The surface covered by the binder was a β-sheet face, hydrophobic in the middle and bordered by charged side chains and loops, on the MRH domain of mannose 6-phosphate receptor-like protein 1 from Eremothecium gossypii. All structures and outcomes here were computed predictions, with no experiment behind them.

The target sequence was: PFCAVRNRSTGSYIDLSPLASNVSGTPPNWLVRGWQYGANFTLGVCTSPLGDGPAAYYSDTGRRVSIGRVATTPRYTGKKLTLTYEGGDLCPNRVDRKSSLLYFVCDRDIHTIAQVSLLGVLHNCSYLFEVRSVHACAA

The starting minibinder, of 74 residues, was: HLELLREIRKELRRLMQKIDIIIHVHAEELRARPNASAREVREQIELLIRYVRRNVEEFLRVVRRKIREYLRSH

Modelled complex:
Amino acid sequence: PFCAVRNRSTGSYIDLSPLASNVSGTPPNWLVRGWQYGANFTLGVCTSPLGDGPAAYYSDTGRRVSIGRVATTPRYTGKKLTLTYEGGDLCPNRVDRKSSLLYFVCDRDIHTIAQVSLLGVLHNCSYLFEVRSVHACAA
Amino acid sequence: HLELLREIRKELRRLMQKIDIIIHVHAEELRARPNASAREVREQIELLIRYVRRNVEEFLRVVRRKIREYLRSH
Repeated sequence: PFCAVRNRSTGSYIDLSPLASNVSGTPPNWLVRGWQYGANFTLGVCTSPLGDGPAAYYSDTGRRVSIGRVATTPRYTGKKLTLTYEGGDLCPNRVDRKSSLLYFVCDRDIHTIAQVSLLGVLHNCSYLFEVRSVHACAA
Repeated sequence: HLELLREIRKELRRLMQKIDIIIHVHAEELRARPNASAREVREQIELLIRYVRRNVEEFLRVVRRKIREYLRSH
């Protein structure tokens, strides 16, 4: 399954596919508020917002900066459900490439498909997001 | 009144979960660098505080907006 995972310790099945596509067939994407005025992120879940290319990015003076392409299917790291994007533009150290890590949280009170927030940026290289959704809840 | 308070409580729980993730990530970062200098550890803690502060600020912005919207409609 392309956007789903089974929690091996509980047996629960989590299917994030509704976040990767919608009824109309157009992948949803999220405009995520950055911490500086004017700096916002666009990201998809398990998909690229532009159909191909980065799964998450921001615009810097008219240039798109990739913070990663889809790299994994959803997986558990301990008790936390995550999704990793890798292979973005070069980090300031000019050796590593930008990456993103999405942490999924079950929230049955979110009335949209999902709510996405920036949690932090490590070393101007690793971008941390929270994704809240009913679809992150065990079925 | 009660619905507004319920909404504020939900936002607080969401904030606590965000802070938990931030702390988890920073703890993993520190474990990955066992030979970090005192300066490097201080910088990591300052970064943690910055991210916690930013998320608290966003929480307050959301709560203030909810209060304004409630008062406008009541």

The binder's first helix laid I21 and V25 on a patch formed by target Y103, L119 and L128, while its R14, K18 and D20 paired with target D107, E130 and K80, respectively. Its second helix rested Y51 and R54 against target W35.

With Q17E, the predicted hold of the binder on the target was unchanged. On the first helix, the glutamine's hydrogen bond to target R132 became a salt bridge. Either partner apparently suited the arginine, and the starting sequence remained the working design.

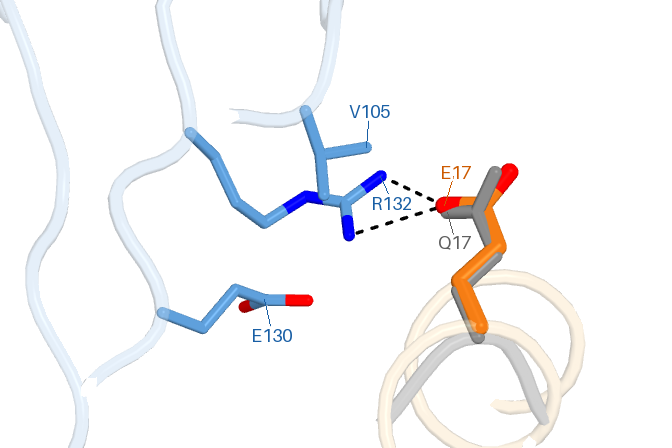
Q17E is shown with the old side chain in gray, the new one in orange, and target V105, E130 and R132 in blue. Dashes in these pictures mark polar contacts in a single prediction; the description keeps to bonds found in a majority of the models.

Carrying H24D+L48F, the binder was expected to attach about as firmly as before. Binder H24 had lain against target K80 and Y103, whereas aspartate formed a salt bridge with K80; position 48 made no lasting contact either way. Binder K18 lost its bridge to target E130, perhaps offsetting the new one. Neither substitution was kept.

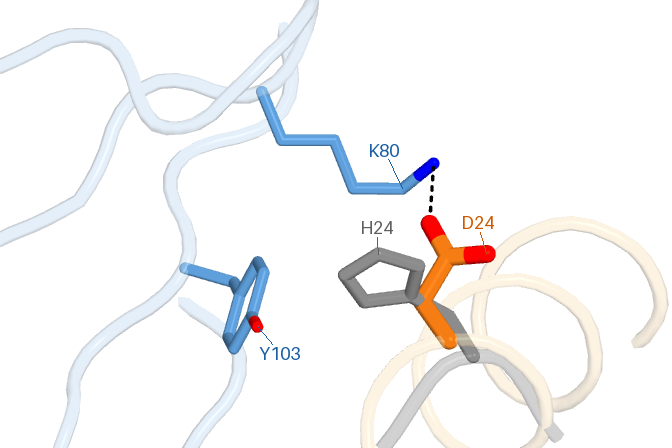
H24D is shown beside target K80 and Y103.

It seemed that E29L+N55R left predicted affinity slightly higher, and this variant became the working design. Binder E29 had only grazed target L122 and H123, while leucine settled against L122, a sensible hydrophobic pairing. On the second helix, arginine replaced a scarcely engaged asparagine and hydrogen-bonded to the backbone of target L119. Either could have supplied the gain.

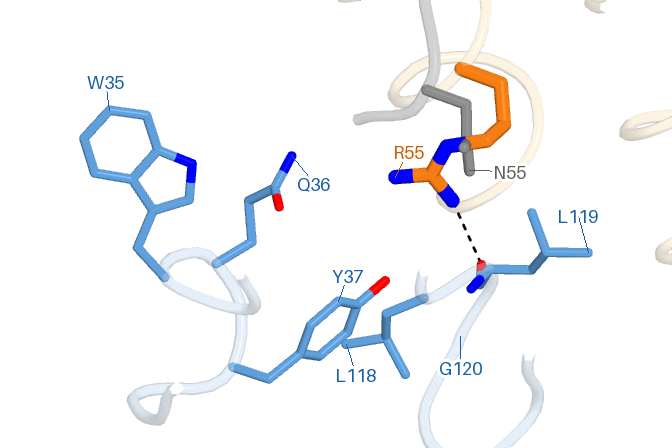
N55R is shown with target W35, Q36, Y37 and L118 to G120.

The computed consequence of Q17E+H24D was greatly weakened binding. The new carboxylates bridged to target R132 and K80, but binder E17 also sat near target E130, and position 24 no longer leaned on target Y103. Each substitution had been tolerated on the starting background. Together, flanking binder D20, they may have made this helix face too acidic.

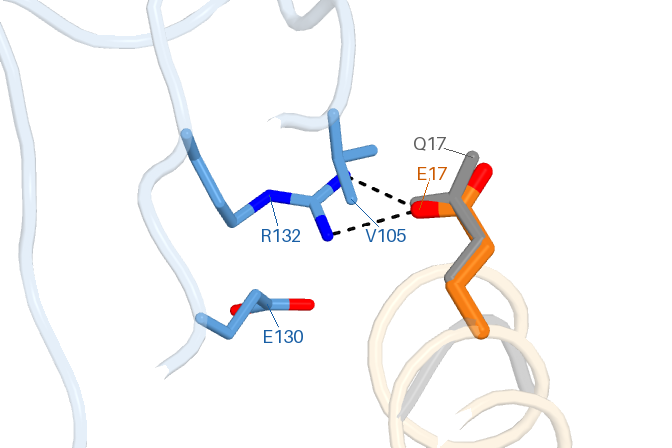
Q17E is shown among target V105, E130 and R132.

Versus the working design, Y51D+E58A was predicted to bind far worse. Binder Y51 had touched target Y37, G120 and L122 and hydrogen-bonded to the V121 backbone; aspartate offered only a hydrogen bond to Y37, and binder R55 lost its backbone bond. Since position 58 made no regular contact, the likelier cause was a charge placed beside hydrophobic side chains and backbone carbonyls.

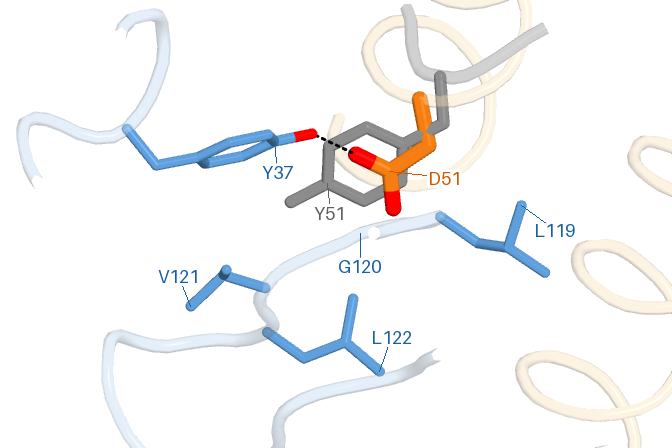
Y51D is shown with target Y37 and L119 to L122.

With V25M+R54Y, the modelled hold loosened. Binder V25 had sat on target Y103 and L128, but the longer methionine left Y103 for L122 while keeping L128. At binder position 54, tyrosine traded the arginine's hydrogen bond to target Y37 for one to W35. Binder I21 and H24 also lost contacts with the sheet, suggesting a less well seated first helix, though neither substitution was tested alone.

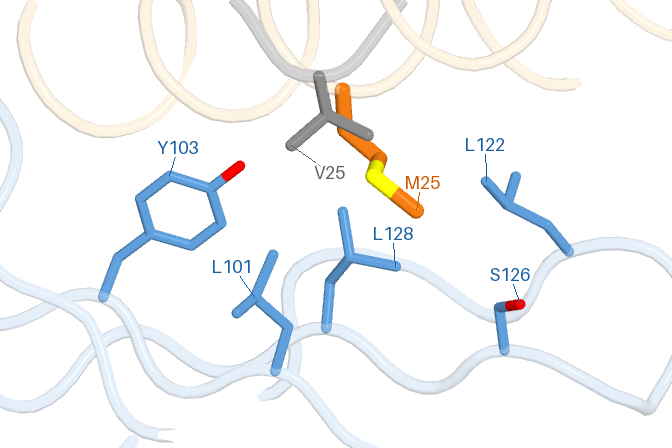
V25M is shown against target L101, Y103, L122 and L128.

Carrying V25L+H26L, the binder was predicted to attach far less firmly, and it could not be placed reliably on the target. Binder V25 had fitted against target Y103 and L128, while H26 only brushed target L122. A second setback with a larger residue at 25 suggested limited room there, but there were no trustworthy new contacts to confirm it.

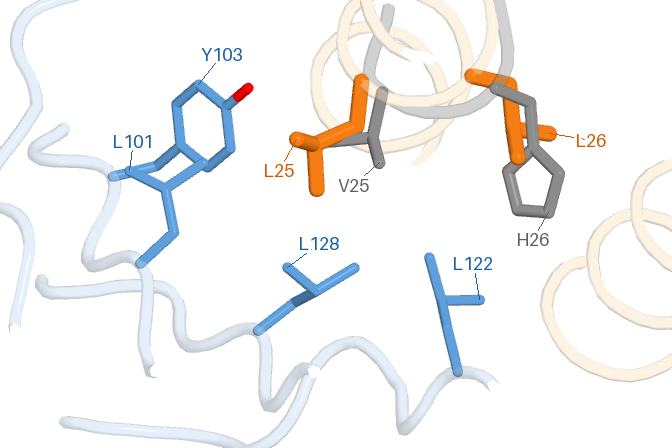
V25L and H26L are shown with target L101, Y103, L122 and L128.

Q44E+R55N appeared to leave computed affinity where it was. Binder position 44, previously unengaged, gained a hydrogen bond to target H123. The asparagine at 55 gave up the arginine's bond to the target L119 backbone, but binder R54 now bonded to the backbone of target L118 and L119, plausibly compensating. The working design stayed as it was.

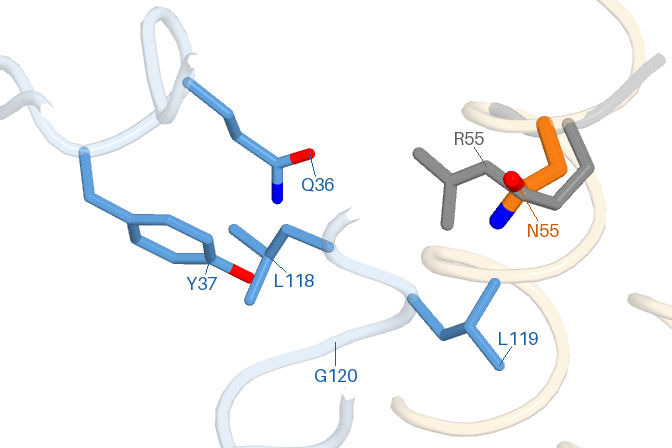
R55N is shown near target Q36, Y37 and L118 to G120.

The predicted consequence of I21V+R55H was weakened binding. Binder I21 had spanned target Y103, L119, L128 and E130; the smaller valine lost the last two and touched K80 instead. Histidine at 55 preserved the bond to the target L119 backbone and lay against target W35, so poorer filling of the hydrophobic patch was the more plausible explanation.

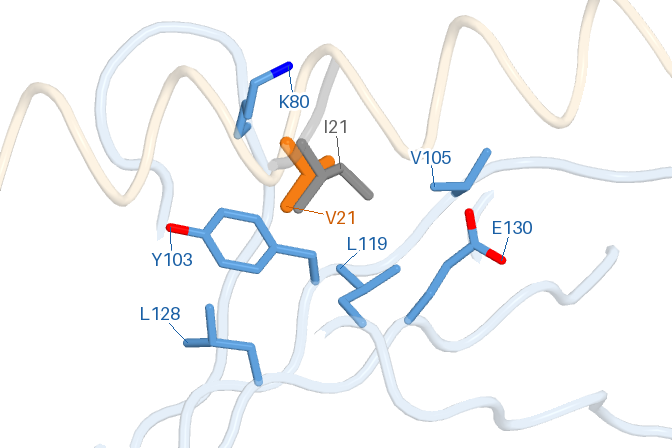
I21V is shown with target K80, Y103, L119, L128 and E130.

Against the working design, K10Y+R14W was computed to bind far worse, with no dependable bound arrangement. Binder K10 had rested on target D109, and binder R14 had bridged to target D107 while lying along R132. Exchanging flexible cations for bulky aromatics probably suited this acidic loop poorly, although the blame could not be divided.

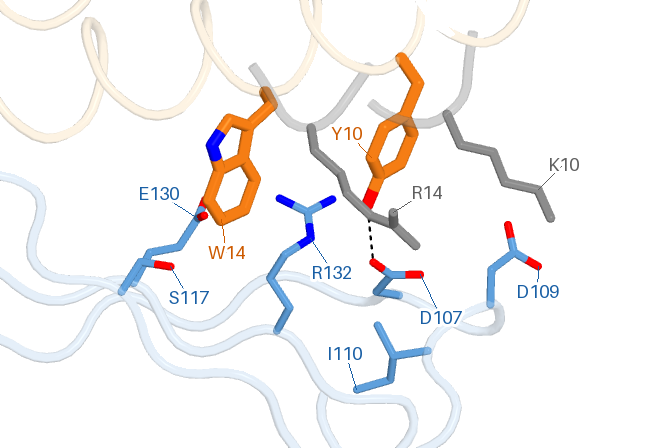
K10Y and R14W are shown beside target D107, D109, I110 and R132.

With Q17W+R54Y, the predicted hold loosened sharply, and the binder's position again became uncertain. Binder Q17 had hydrogen-bonded to target R132, and binder R54 to target Y37. Tryptophan may have been too large for the polar site at 17, but R54Y had also appeared in an earlier weakened variant and could have contributed.

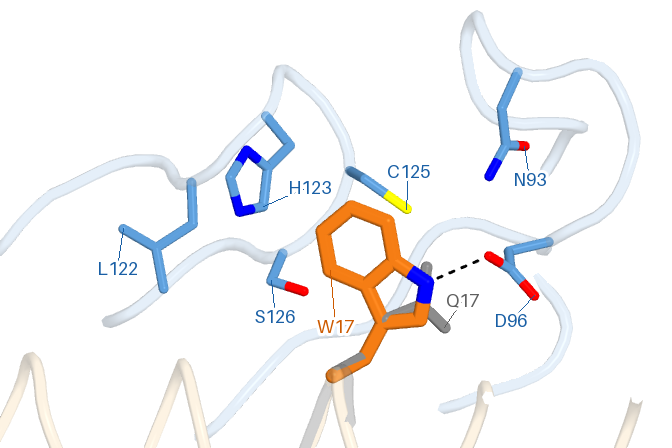
Q17W is shown with the old binder laid onto the new pose, near target N93, D96, L122, H123, C125 and S126.

Carrying K18T+I22M, the binder was expected to attach much less firmly. Binder K18 had lain across target L119 and formed a salt bridge with E130; threonine reached only E130, through a hydrogen bond. Methionine at 22 touched target L119 as isoleucine had, yet binder I21 lost target L128 and E130. The pair may therefore have disturbed the central packing.

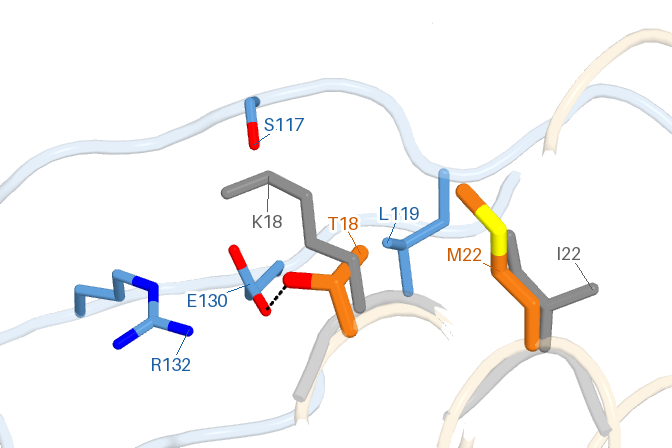
K18T and I22M are shown with target S117, L119, E130 and R132.

It seemed that H24T+Y51T left predicted affinity higher, and both substitutions entered the working design. Binder T24 kept the histidine's contact with target K80 but not Y103. T51 merely skimmed target Y37, L119 and G120, giving up the tyrosine's packing and backbone bond, while binder R55 gained a hydrogen bond to target Q36. These contacts did not readily explain the gain; smaller neutral side chains may have let the helices settle better.

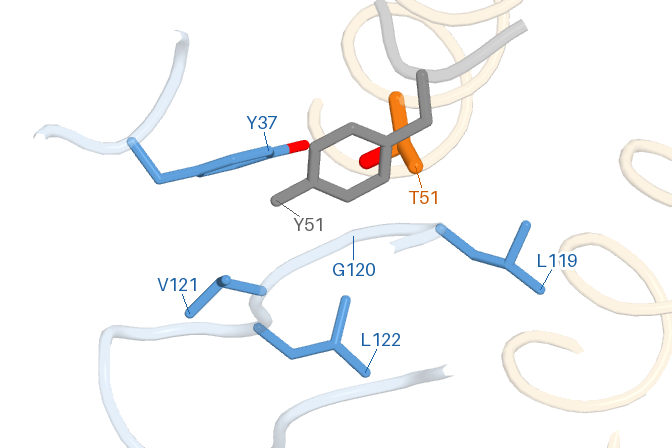
Y51T is shown beside target Y37 and L119 to L122.

The modelled consequence of R55N, now on its own, was slightly strengthened binding, and the reversion was carried forward. The arginine's packing on target L119 and its bond to Q36 went, but this time asparagine kept the hydrogen bond to the L119 backbone. It had not made that bond alongside binder Y51, so the smaller T51 may have allowed a closer approach.

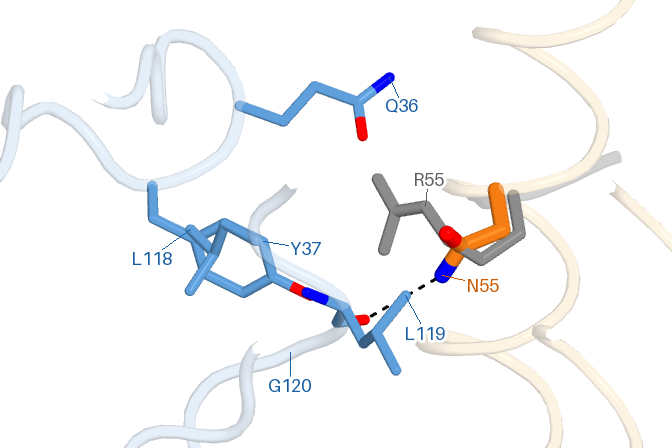
R55N is shown with target Q36, Y37, L118, L119 and G120.

Versus the working design, Q44N+E58A was predicted to bind equally well and was not retained. Binder Q44 had only brushed target H123, and asparagine made no lasting contact; position 58 exchanged a glancing touch on target W35 for one on Q36. Both looked peripheral, which pointed further to Y51D as the cause of the earlier loss with E58A.

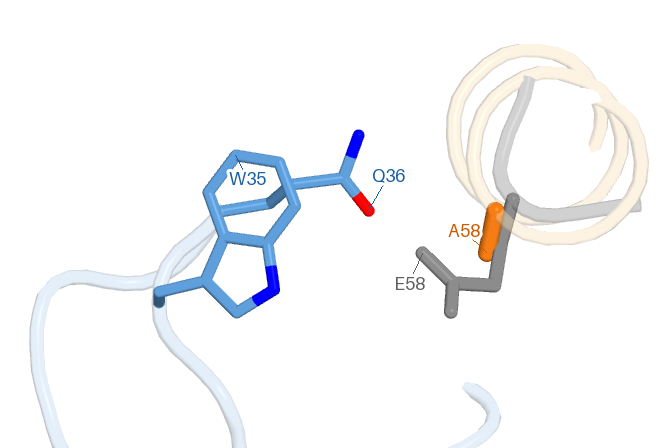
E58A is shown near target W35 and Q36.

With R14N+R61M, the computed hold was essentially unchanged, and the working design stood. Binder N14 lost the arginine's bridge to target D107 but hydrogen-bonded to R132, removing a close pair of positive charges, while binder K10 took over the bridge. Methionine at 61 rested on target W35, which arginine had barely reached. These exchanges may have balanced out.

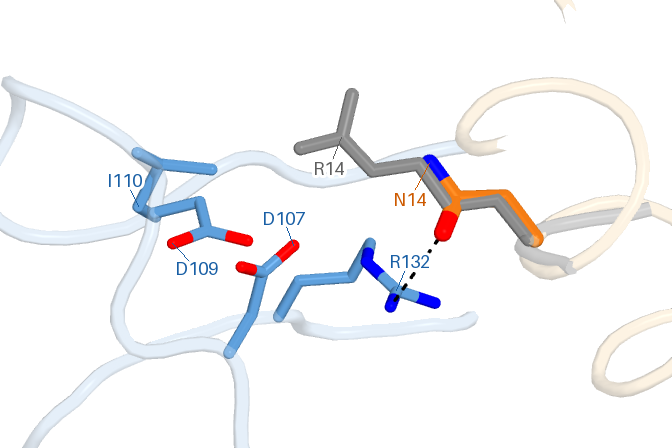
R14N is shown among target D107, D109, I110 and R132.

Carrying E28Q+R54G, the binder was expected to attach with about equal firmness, and the pair was not adopted. Position 28 went from no regular contact to grazing target T77 and Y103. Glycine gave up the packing of binder R54 on target Q36 and Y37, suggesting that those loop contacts added little in this background.

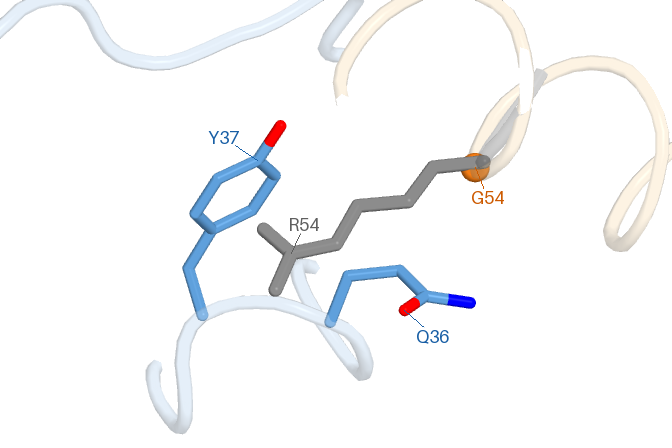
R54G is shown beside target Q36 and Y37.

R33N+R61E appeared to leave predicted affinity where it was, so neither substitution was kept. Position 33, in the binder's loop, had no lasting contact before or after, and glutamate at 61 lost only a faint touch on target W35 and Q36. Charge presumably mattered little so far out on the rim.

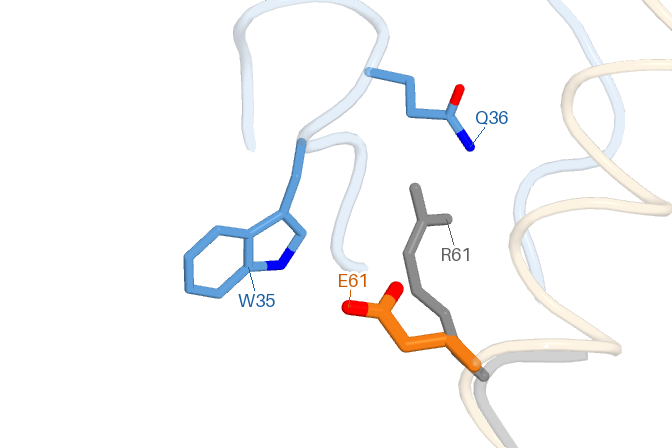
R61E is shown with target W35 and Q36.

The best design overall carried H24T+E29L+Y51T, with position 55 back at its original asparagine. It was predicted to bind far better than the start, through a confidently modelled interface.

Its sequence was: HLELLREIRKELRRLMQKIDIIITVHAELLRARPNASAREVREQIELLIRTVRRNVEEFLRVVRRKIREYLRSH

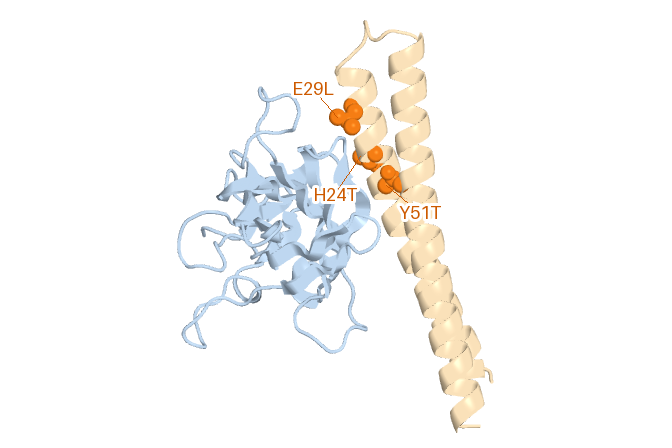
The final complex is shown with the target in pale blue, the binder in pale orange, and the side chains that differ from the start as orange spheres.

Taken together, the predictions favored a first helix that fitted the target's hydrophobic patch closely, with binder I21, I22 and V25 covering target Y103, L119 and L128. Around that core they favored polar partners for the charged border: a long K18 across target L119 and E130, D20 and a small T24 at target K80, a hydrogen-bonding residue at 17 for target R132, and a cation at 14 or 10 for target D107. On the second helix, the favored arrangement had L47 against target L122 and H123, a small neutral residue at 51, and N55 bonded to the target L119 backbone. Leucine at 29 came with a slight gain but was never isolated, and binder positions 28, 33, 44, 48, 58 and 61 tolerated change.

What to avoid was inferred from paired substitutions, and so was less certain. In the binder, the predictions disfavored shrinking I21, enlarging V25, shortening K18 alongside a change at 22, aspartate at 51, acids at both 17 and 24, and bulky aromatics at 10, 14 and 17, where the target presented its charged edge.